The starting design was a nanobody of 118 residues that could not be placed with confidence anywhere on its target, an acyl-CoA thioester hydrolase from Pseudomonadota. All structures here were generated by a model, and all effects on binding were predicted by scoring them, not measured.

The target sequence was: METLKAVAHPWLCDAMGHMNVRFYTAFFDDASSFFVGGLGGGVDQLADAHLGWADVRHVVEFREEIRSGGLLRVCTRVIKVGRTSLTFQHELTGPCGNLHATMEVVSVMFDLEKRQAVPLPDTIRTAAEHLLSQQVD

The starting nanobody sequence was: QVQLVETGGGLVQAGGSLRLSCATSGFTVSIYGMGWYRQAPGKERELVASIYAFGVTKYADSVKGRFTISRDNAKNTISLEMNSLKPDDTAVYYCNILRYSTSRSSNWGQGTQVTVSS

Residues are numbered sequentially along each chain, without an antibody numbering scheme. Each candidate was made by mutating the running best nanobody and was then compared with it.

The first candidate combined V56I in CDR2 with T102S in CDR3. Without a reliable starting pose, neither old residue had an identifiable partner. The candidate ranked higher and became the running best. Ile56 lay against the target's helical Ala127, His130 and Leu131, while Ser102 touched target Ala49 and hydrogen-bonded to its backbone. The extra carbon of isoleucine may have suited that largely nonpolar helix face, although the two mutations were not separated.

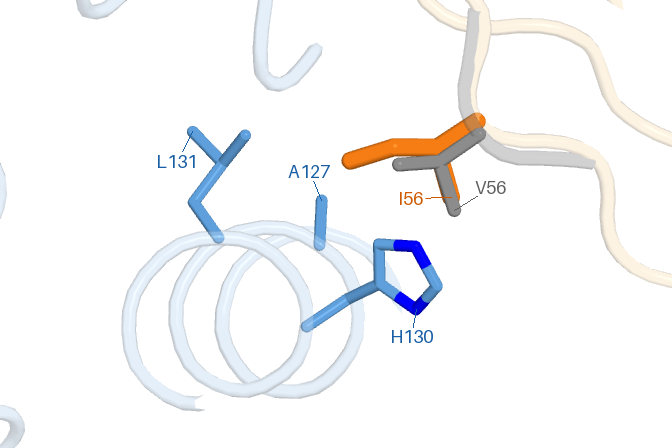
V56I is shown with the old side chain in gray, the new one in orange and target Ala127, His130 and Leu131 in blue. Dashes in these pictures mark polar contacts in a single prediction; only those that persist from model to model count as bonds in the text.

F54L and I56L placed two leucines in CDR2. Phe54 had rested on a hydrophobic target patch of Met1, Phe35, Gly38, Leu39 and Leu131, and Ile56 on the adjoining helix face. This pair was inferior by the score. Leu54 reached only Met1 and Leu131, Leu56 reached only His130, and the binder's Ala53 lost its backbone hydrogen bond with target Gly38. Since both positions stayed nonpolar, the cost probably came from shape.

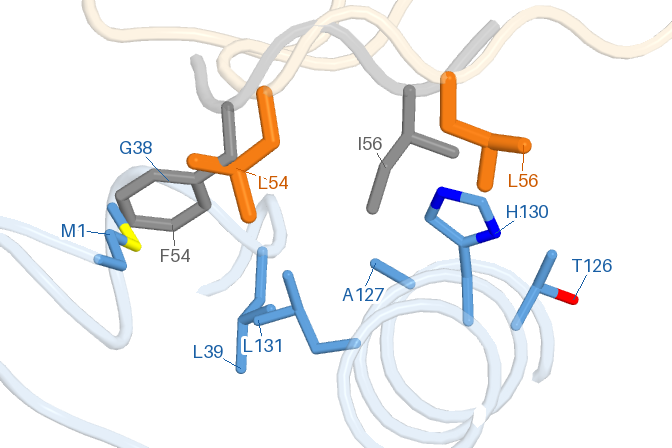
F54L and I56L are shown with target Met1, Gly38, Leu39, Ala127, His130 and Leu131.

Next, F54M replaced the same ring while I97V shortened a CDR3 residue that leaned on target Gln45. The candidate ranked lower. Met54 kept Met1, Gly38 and Leu39 but gave up Phe35 and Leu131, Val97 only grazed Gln45, and the binder's Arg99 lost a salt bridge to target Asp48. Thinner packing in either loop could have been responsible.

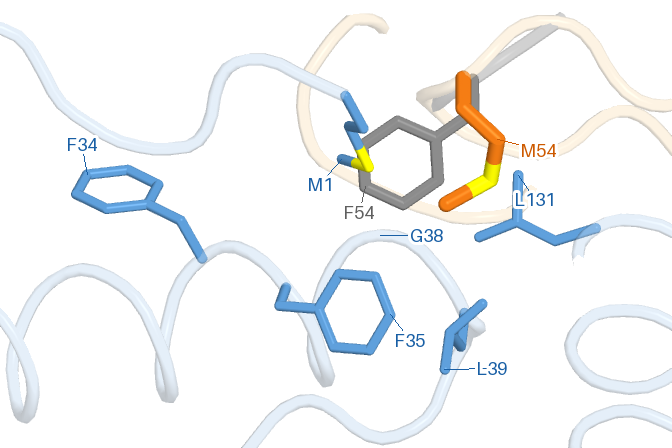
F54M is shown among target Met1, Phe34, Phe35, Gly38, Leu39 and Leu131.

I56V restored the original valine opposite target Ala127, His130 and Leu131, and was accompanied by R104V in CDR3. Arg104 had hydrogen-bonded to target Ala47 and Asp48, lain against His50 and formed a salt bridge with Glu113. The result ranked far lower, and no dependable pose remained. Plausibly, giving up a charge pair while trimming a hydrophobic contact disturbed two parts of the interface at once.

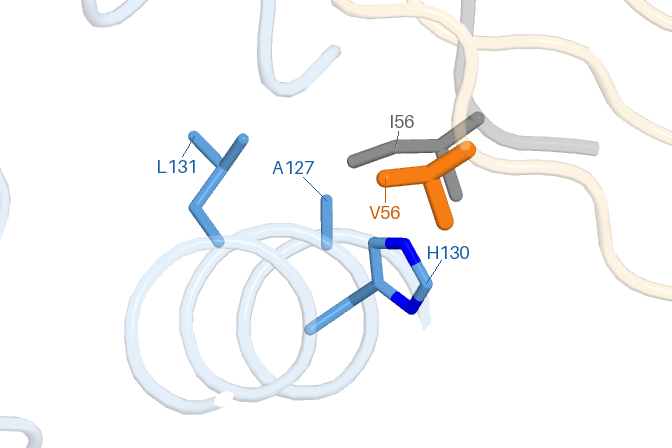
I56V is shown opposite target Ala127, His130 and Leu131.

Another candidate joined I31T to F54M. Ile31, in CDR1, had touched target Phe34, next to the patch covered by the binder's Phe54. By the score this design was inferior, and its placement was uncertain. A more polar threonine and a more flexible methionine may have matched this nonpolar surface less well, but there were no reliable contacts to confirm it.

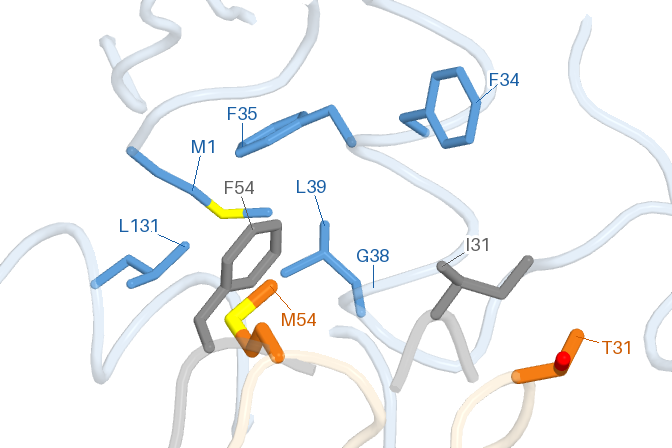
F54M and I31T are shown with target Met1, Phe34, Phe35, Gly38, Leu39 and Leu131.

Y32L and Y100N exchanged two tyrosines. Tyr32 in CDR1 had only brushed target Gly37 and Gln45, whereas Tyr100 in CDR3 had hydrogen-bonded to the Gly40 backbone and nestled against Leu46, Ala49 and Pro121. The candidate ranked much lower and could not be positioned reliably. A short, polar asparagine seemed a poor partner for those nonpolar residues, though Y32L may also have contributed.

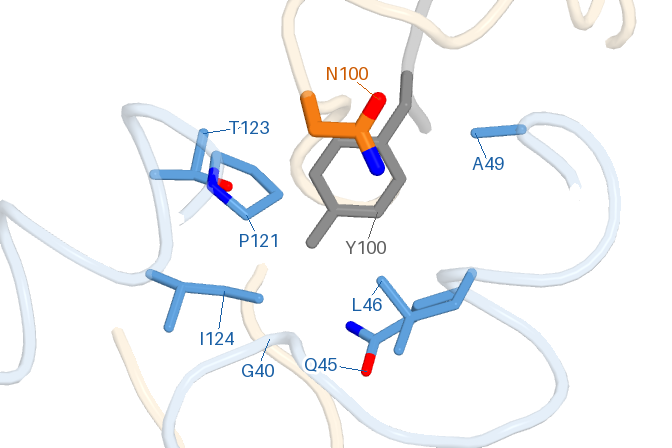
Y100N is shown near target Gly40, Gln45, Leu46, Ala49 and Pro121.

F54R and R104S altered both the ring on the hydrophobic patch and the arginine paired with target Glu113. This combination was far inferior by the score, with no clear pose. It put a charge where a nonpolar group had fitted and removed one that had a partner, and either change could have been costly.

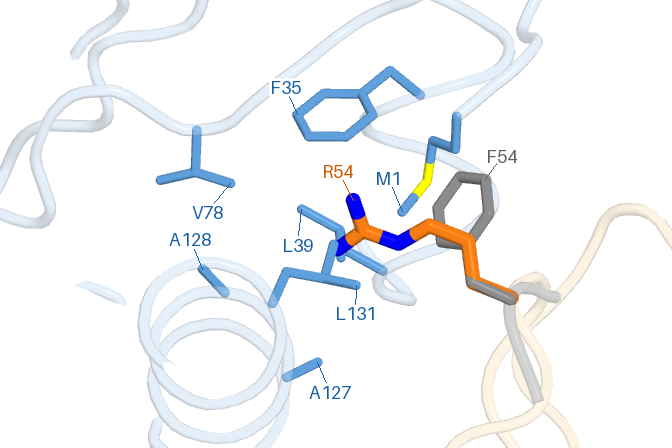
F54R, laid onto the earlier design's pose, is shown with target Met1, Phe35, Leu39, Val78 and Leu131.

F54M was then paired with S105Q in CDR3. Phe54 had covered the patch around target Phe35, and Ser105 had hydrogen-bonded through its backbone to target Asp48. The design ranked far below the running best and lacked a trustworthy pose. Glutamine can in principle make the same backbone bond, so the old contacts did not explain the size of the drop. Methionine at position 54 had accompanied a decline each time, but never as the only mutation.

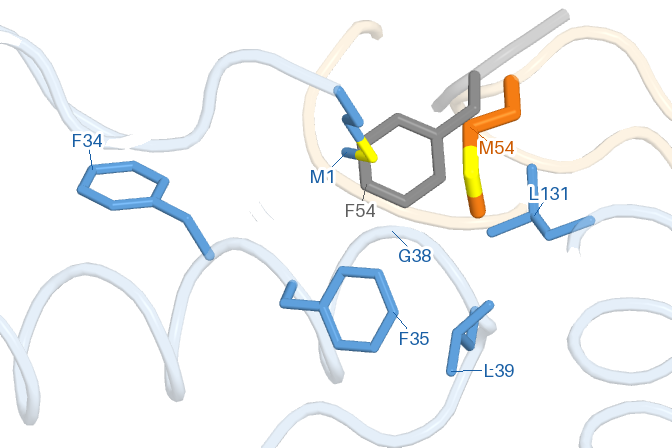
F54M is shown beside target Met1, Phe35, Gly38, Leu39 and Leu131.

A53G and K58L both fell in CDR2. Ala53 had touched target Gly38 and shared a backbone hydrogen bond with it, and Lys58 had rested on target Thr126. The candidate was superior by the score, and both mutations were carried forward. Gly53 preserved the hydrogen bond, while Leu58 reached His130 as well as Thr126. Leucine probably extended the nonpolar cover of this helix, and glycine may have eased the close approach of the two backbones, but their shares were unresolved.

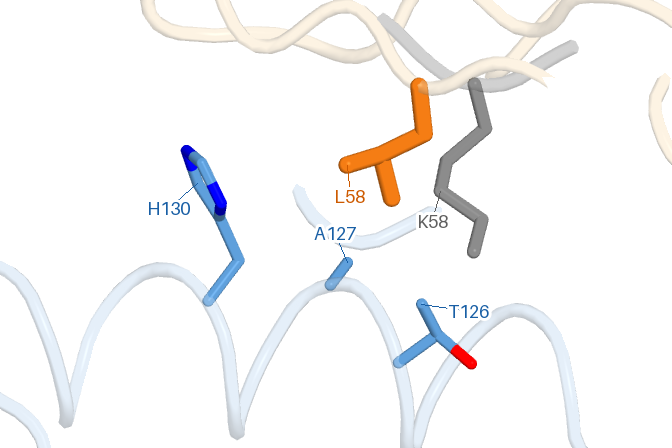
K58L is shown against target Thr126, Ala127 and His130.

On this new background, G53N was combined with R104K. Gly53 had bonded to target Gly38, and Arg104 had engaged Asp48 through its backbone and His50 and Glu113 through its side chain. The pair ranked lower. Asn53 touched Gly38 without the hydrogen bond, and Lys104 kept only a backbone bond to Asp48. The binder's Tyr52 and Tyr100 also lost their packing against target Thr123 and Leu46, respectively. Positive charge alone apparently did not reproduce the contacts of arginine's flat guanidinium group, although Asn53 may have shifted the fit.

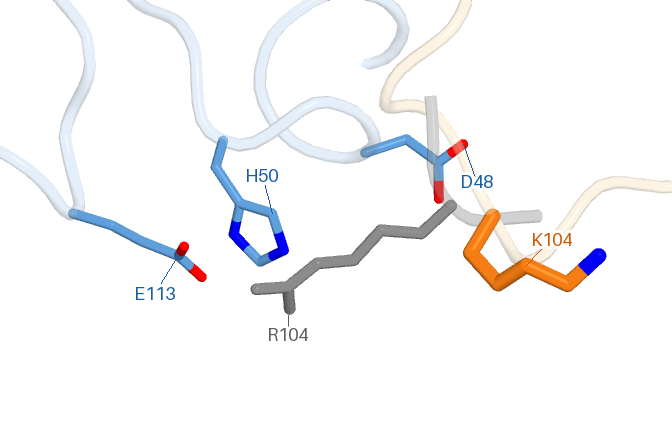
R104K is shown with target Asp48, His50 and Glu113.

Y100V was tested alone, at a point when Tyr100 bonded to the target's Gly40 backbone and contacted Gln45, Leu46, Ala49, Pro121 and Ile124. The ranking was essentially unchanged, and tyrosine was retained. Val100 touched only Pro121, the binder's Ser102 parted from target Ala49, and Arg104 lost its bond to the Asp48 backbone. The contacts did not explain why so much loss was tolerated, but the ring and its hydrogen bond appeared dispensable with a small nonpolar residue in their place.

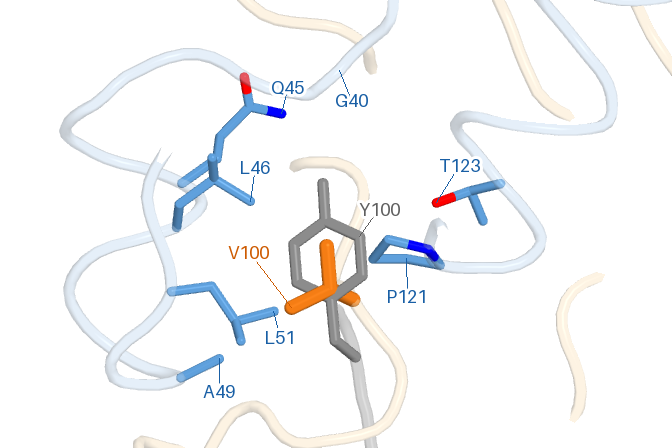
Y100V is shown among target Gly40, Gln45, Leu46, Ala49, Leu51 and Pro121.

Within CDR3, I97P changed the residue resting on target Gln45, and R104G removed the side chain that met His50 and Glu113. The score placed this candidate lower. Neither new residue held a persistent contact, and the binder's Tyr100 and Ser102 both lost touch with target Ala49. Proline restricts a backbone and glycine loosens it, so a change in loop shape may have added to the direct losses.

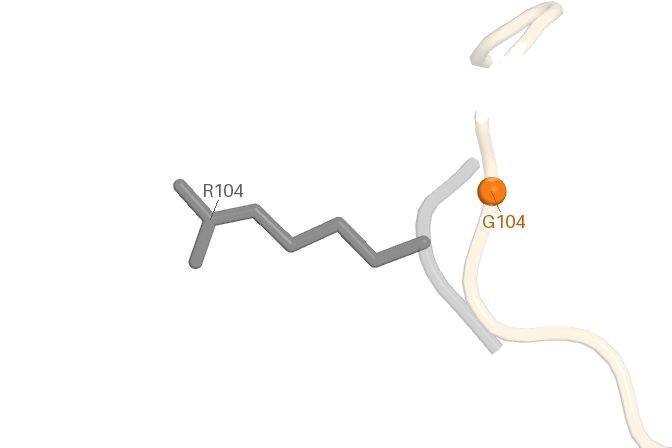
R104G is shown with the old binder laid onto the new pose and no target residue near enough to draw.

Y100L and R104N replaced the tyrosine lying among target Leu46, Pro121 and Ile124 and the arginine that reached Glu113. This design proved inferior by the score. Leu100 still contacted Gln45, Leu46, Pro121 and Ile124, but Asn104 found no stable partner, and the binder's Ser102 and Ser105 lost their hydrogen bonds to target Ala49 and Asp48, respectively. Because valine had been tolerated at position 100, the missing arginine was the likelier cause.

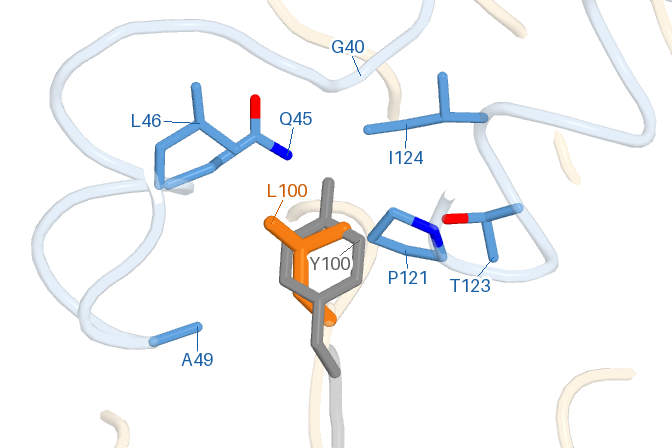
Y100L is shown with target Gly40, Gln45, Leu46, Ala49, Pro121 and Ile124.

F54L was next made singly. In the running best, Phe54 lay against target Met1, Thr3, Phe35 and Gly38. The two designs ranked about level, so phenylalanine stayed. Leu54 contacted Met1, Phe35, Gly38 and Leu39 and formed a backbone hydrogen bond with Gly38. Elsewhere, the binder's Leu98 gained contact with target Thr123, while Ser102 lost its packing against Ala49. The patch evidently did not require an aromatic ring, which suggested that the earlier double-leucine candidate had suffered from I56L or from the combination.

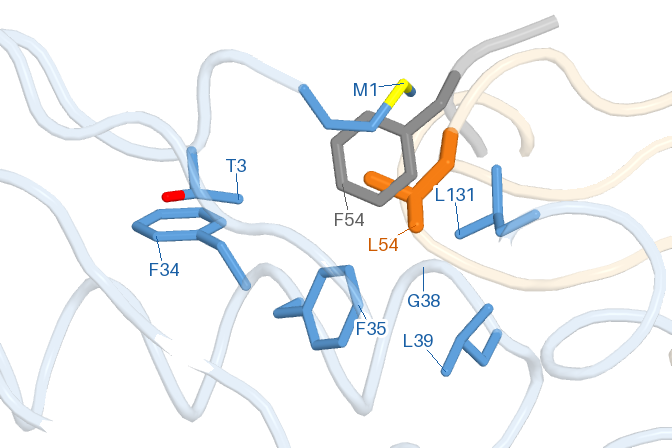
F54L is shown beside target Met1, Thr3, Phe35, Gly38 and Leu39.

F54R, also on its own, replaced the same ring on the same patch. It ranked lower than the running best. Arg54 touched target Met1 and hydrogen-bonded to the Glu2 backbone, but left Thr3, Phe35 and Gly38. The binder's Gly53 lost its bond to Gly38, and Tyr52 its packing against Thr123. The contrast with leucine implied that a new polar bond could not compensate for lost hydrophobic cover here.

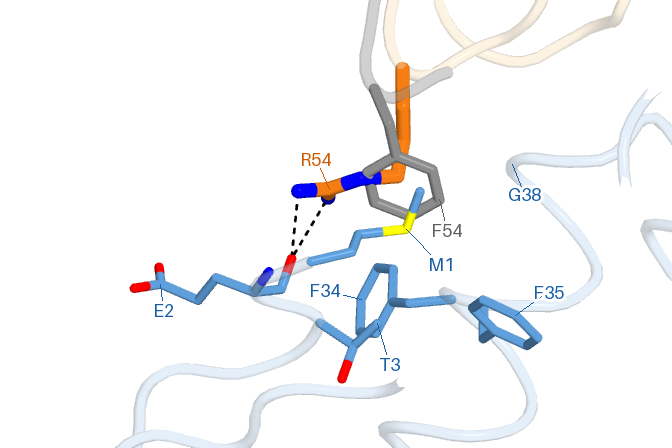
F54R is shown with target Met1, Glu2, Thr3, Phe34, Phe35 and Gly38.

G53N and Y100R changed residues that had bonded to the target backbone at Gly38 and Gly40, respectively, with Tyr100 also lying against Leu46 and Pro121. The candidate was greatly inferior by the score, and its pose could not be established. Asparagine may have crowded the close backbone contact, while arginine would have brought a charge into mostly nonpolar surroundings.

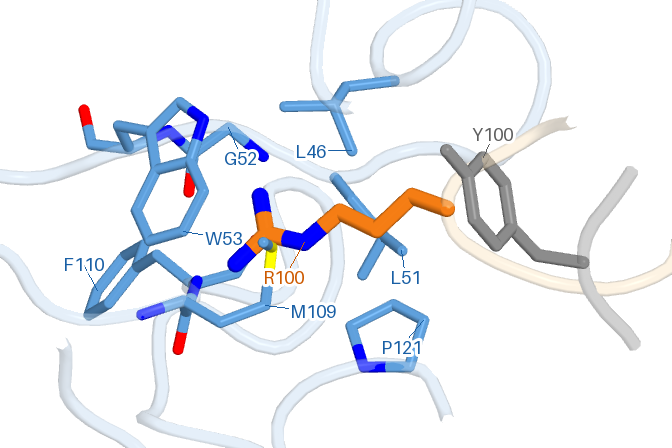
Y100R, laid onto the earlier design's pose, is shown with target Leu46, Leu51, Trp53, Met109, Phe110 and Pro121.

G33A added a methyl group in CDR1, where Gly33 had made only glancing contact with target Gly40 and Gln45. This candidate ranked far higher and became the running best. Ala33 hydrogen-bonded through its backbone to Gln45, and the binder's Leu98 settled against target Thr123, although Tyr32 lost a hydrogen bond to target Asp44. The Leu98 contact had also appeared with F54L, without benefit. A likelier explanation was that alanine, being less flexible than glycine, held the backbone in a shape suited to meeting Gln45.

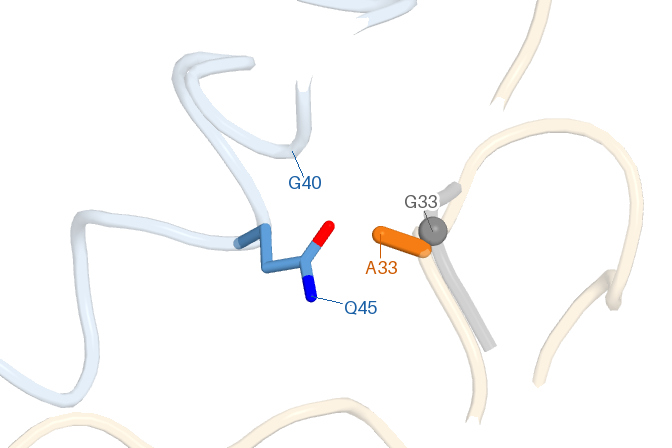
G33A is shown next to target Gly40 and Gln45.

A33V enlarged that alanine beside target Gln45, and Y52T shortened a CDR2 residue that had contacted target Leu39, Thr123 and Ala127 and hydrogen-bonded to the Thr123 backbone. Together they ranked far lower. Val33 kept the bond to Gln45 and touched Gly40, but Thr52 merely skimmed Gly38 and Ala127. The binder's Tyr32, Phe54 and Tyr100 lost target Asp44, Thr3 and Ala49, respectively, while Ile56 gained Ala127, Leu58 gained Thr123 and Arg99 formed a salt bridge with Asp48. Removing the tyrosine probably cost more than this rearrangement recovered, though the bulk of valine could not be excluded as a cause.

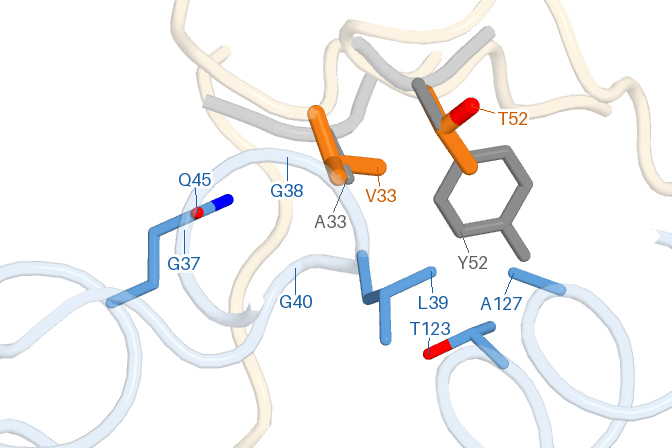
Y52T and A33V are shown with target Gly38, Leu39, Gly40, Gln45, Thr123 and Ala127.

The best design overall carried G33A, A53G, V56I, K58L and T102S. It ranked far higher than the starting nanobody and had a confidently predicted interface.

Its sequence was: QVQLVETGGGLVQAGGSLRLSCATSGFTVSIYAMGWYRQAPGKERELVASIYGFGITLYADSVKGRFTISRDNAKNTISLEMNSLKPDDTAVYYCNILRYSSSRSSNWGQGTQVTVSS

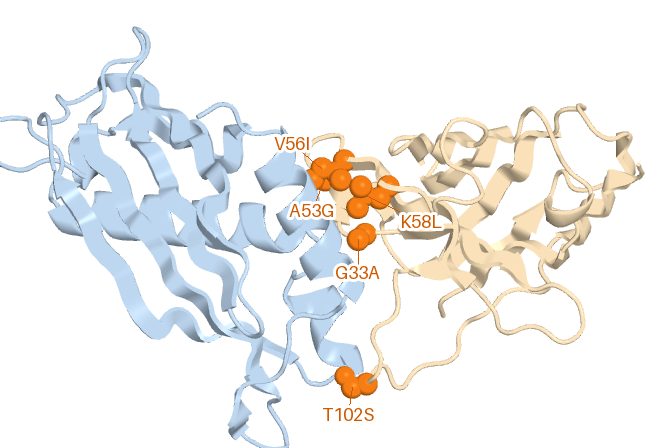
The whole final complex is shown with the target in pale blue, the binder in pale orange and the side chains that differ from the start as orange spheres.

Taken together, the predictions favored a binder whose CDR2 covered the target's nonpolar surface. Position 54 called for a hydrophobic side chain against target Met1, Phe35 and Gly38, with phenylalanine and leucine about equal. Ile56 and Leu58 lined the target helix from Thr126 to Leu131, Tyr52 spanned Leu39, Thr123 and Ala127, and a small residue at binder position 53 allowed a backbone bond to Gly38. In CDR1, alanine at position 33, bonded to target Gln45, gave the only gain traceable to a single mutation.

In CDR3, the predictions favored arginine at position 104 to meet target Asp48, His50 and Glu113, with Ser102 and Ser105 bonding to Ala49 and Asp48, and Ile97 and Leu98 engaging Gln45. Position 100 accepted either tyrosine or valine against target Pro121. The most direct warning was against arginine at binder position 54. Evidence from paired mutations, and therefore less certain, also weighed against replacing Arg104, Tyr52, Ile56 or Ile97, and against methionine at 54, asparagine at 53, and asparagine or arginine at 100.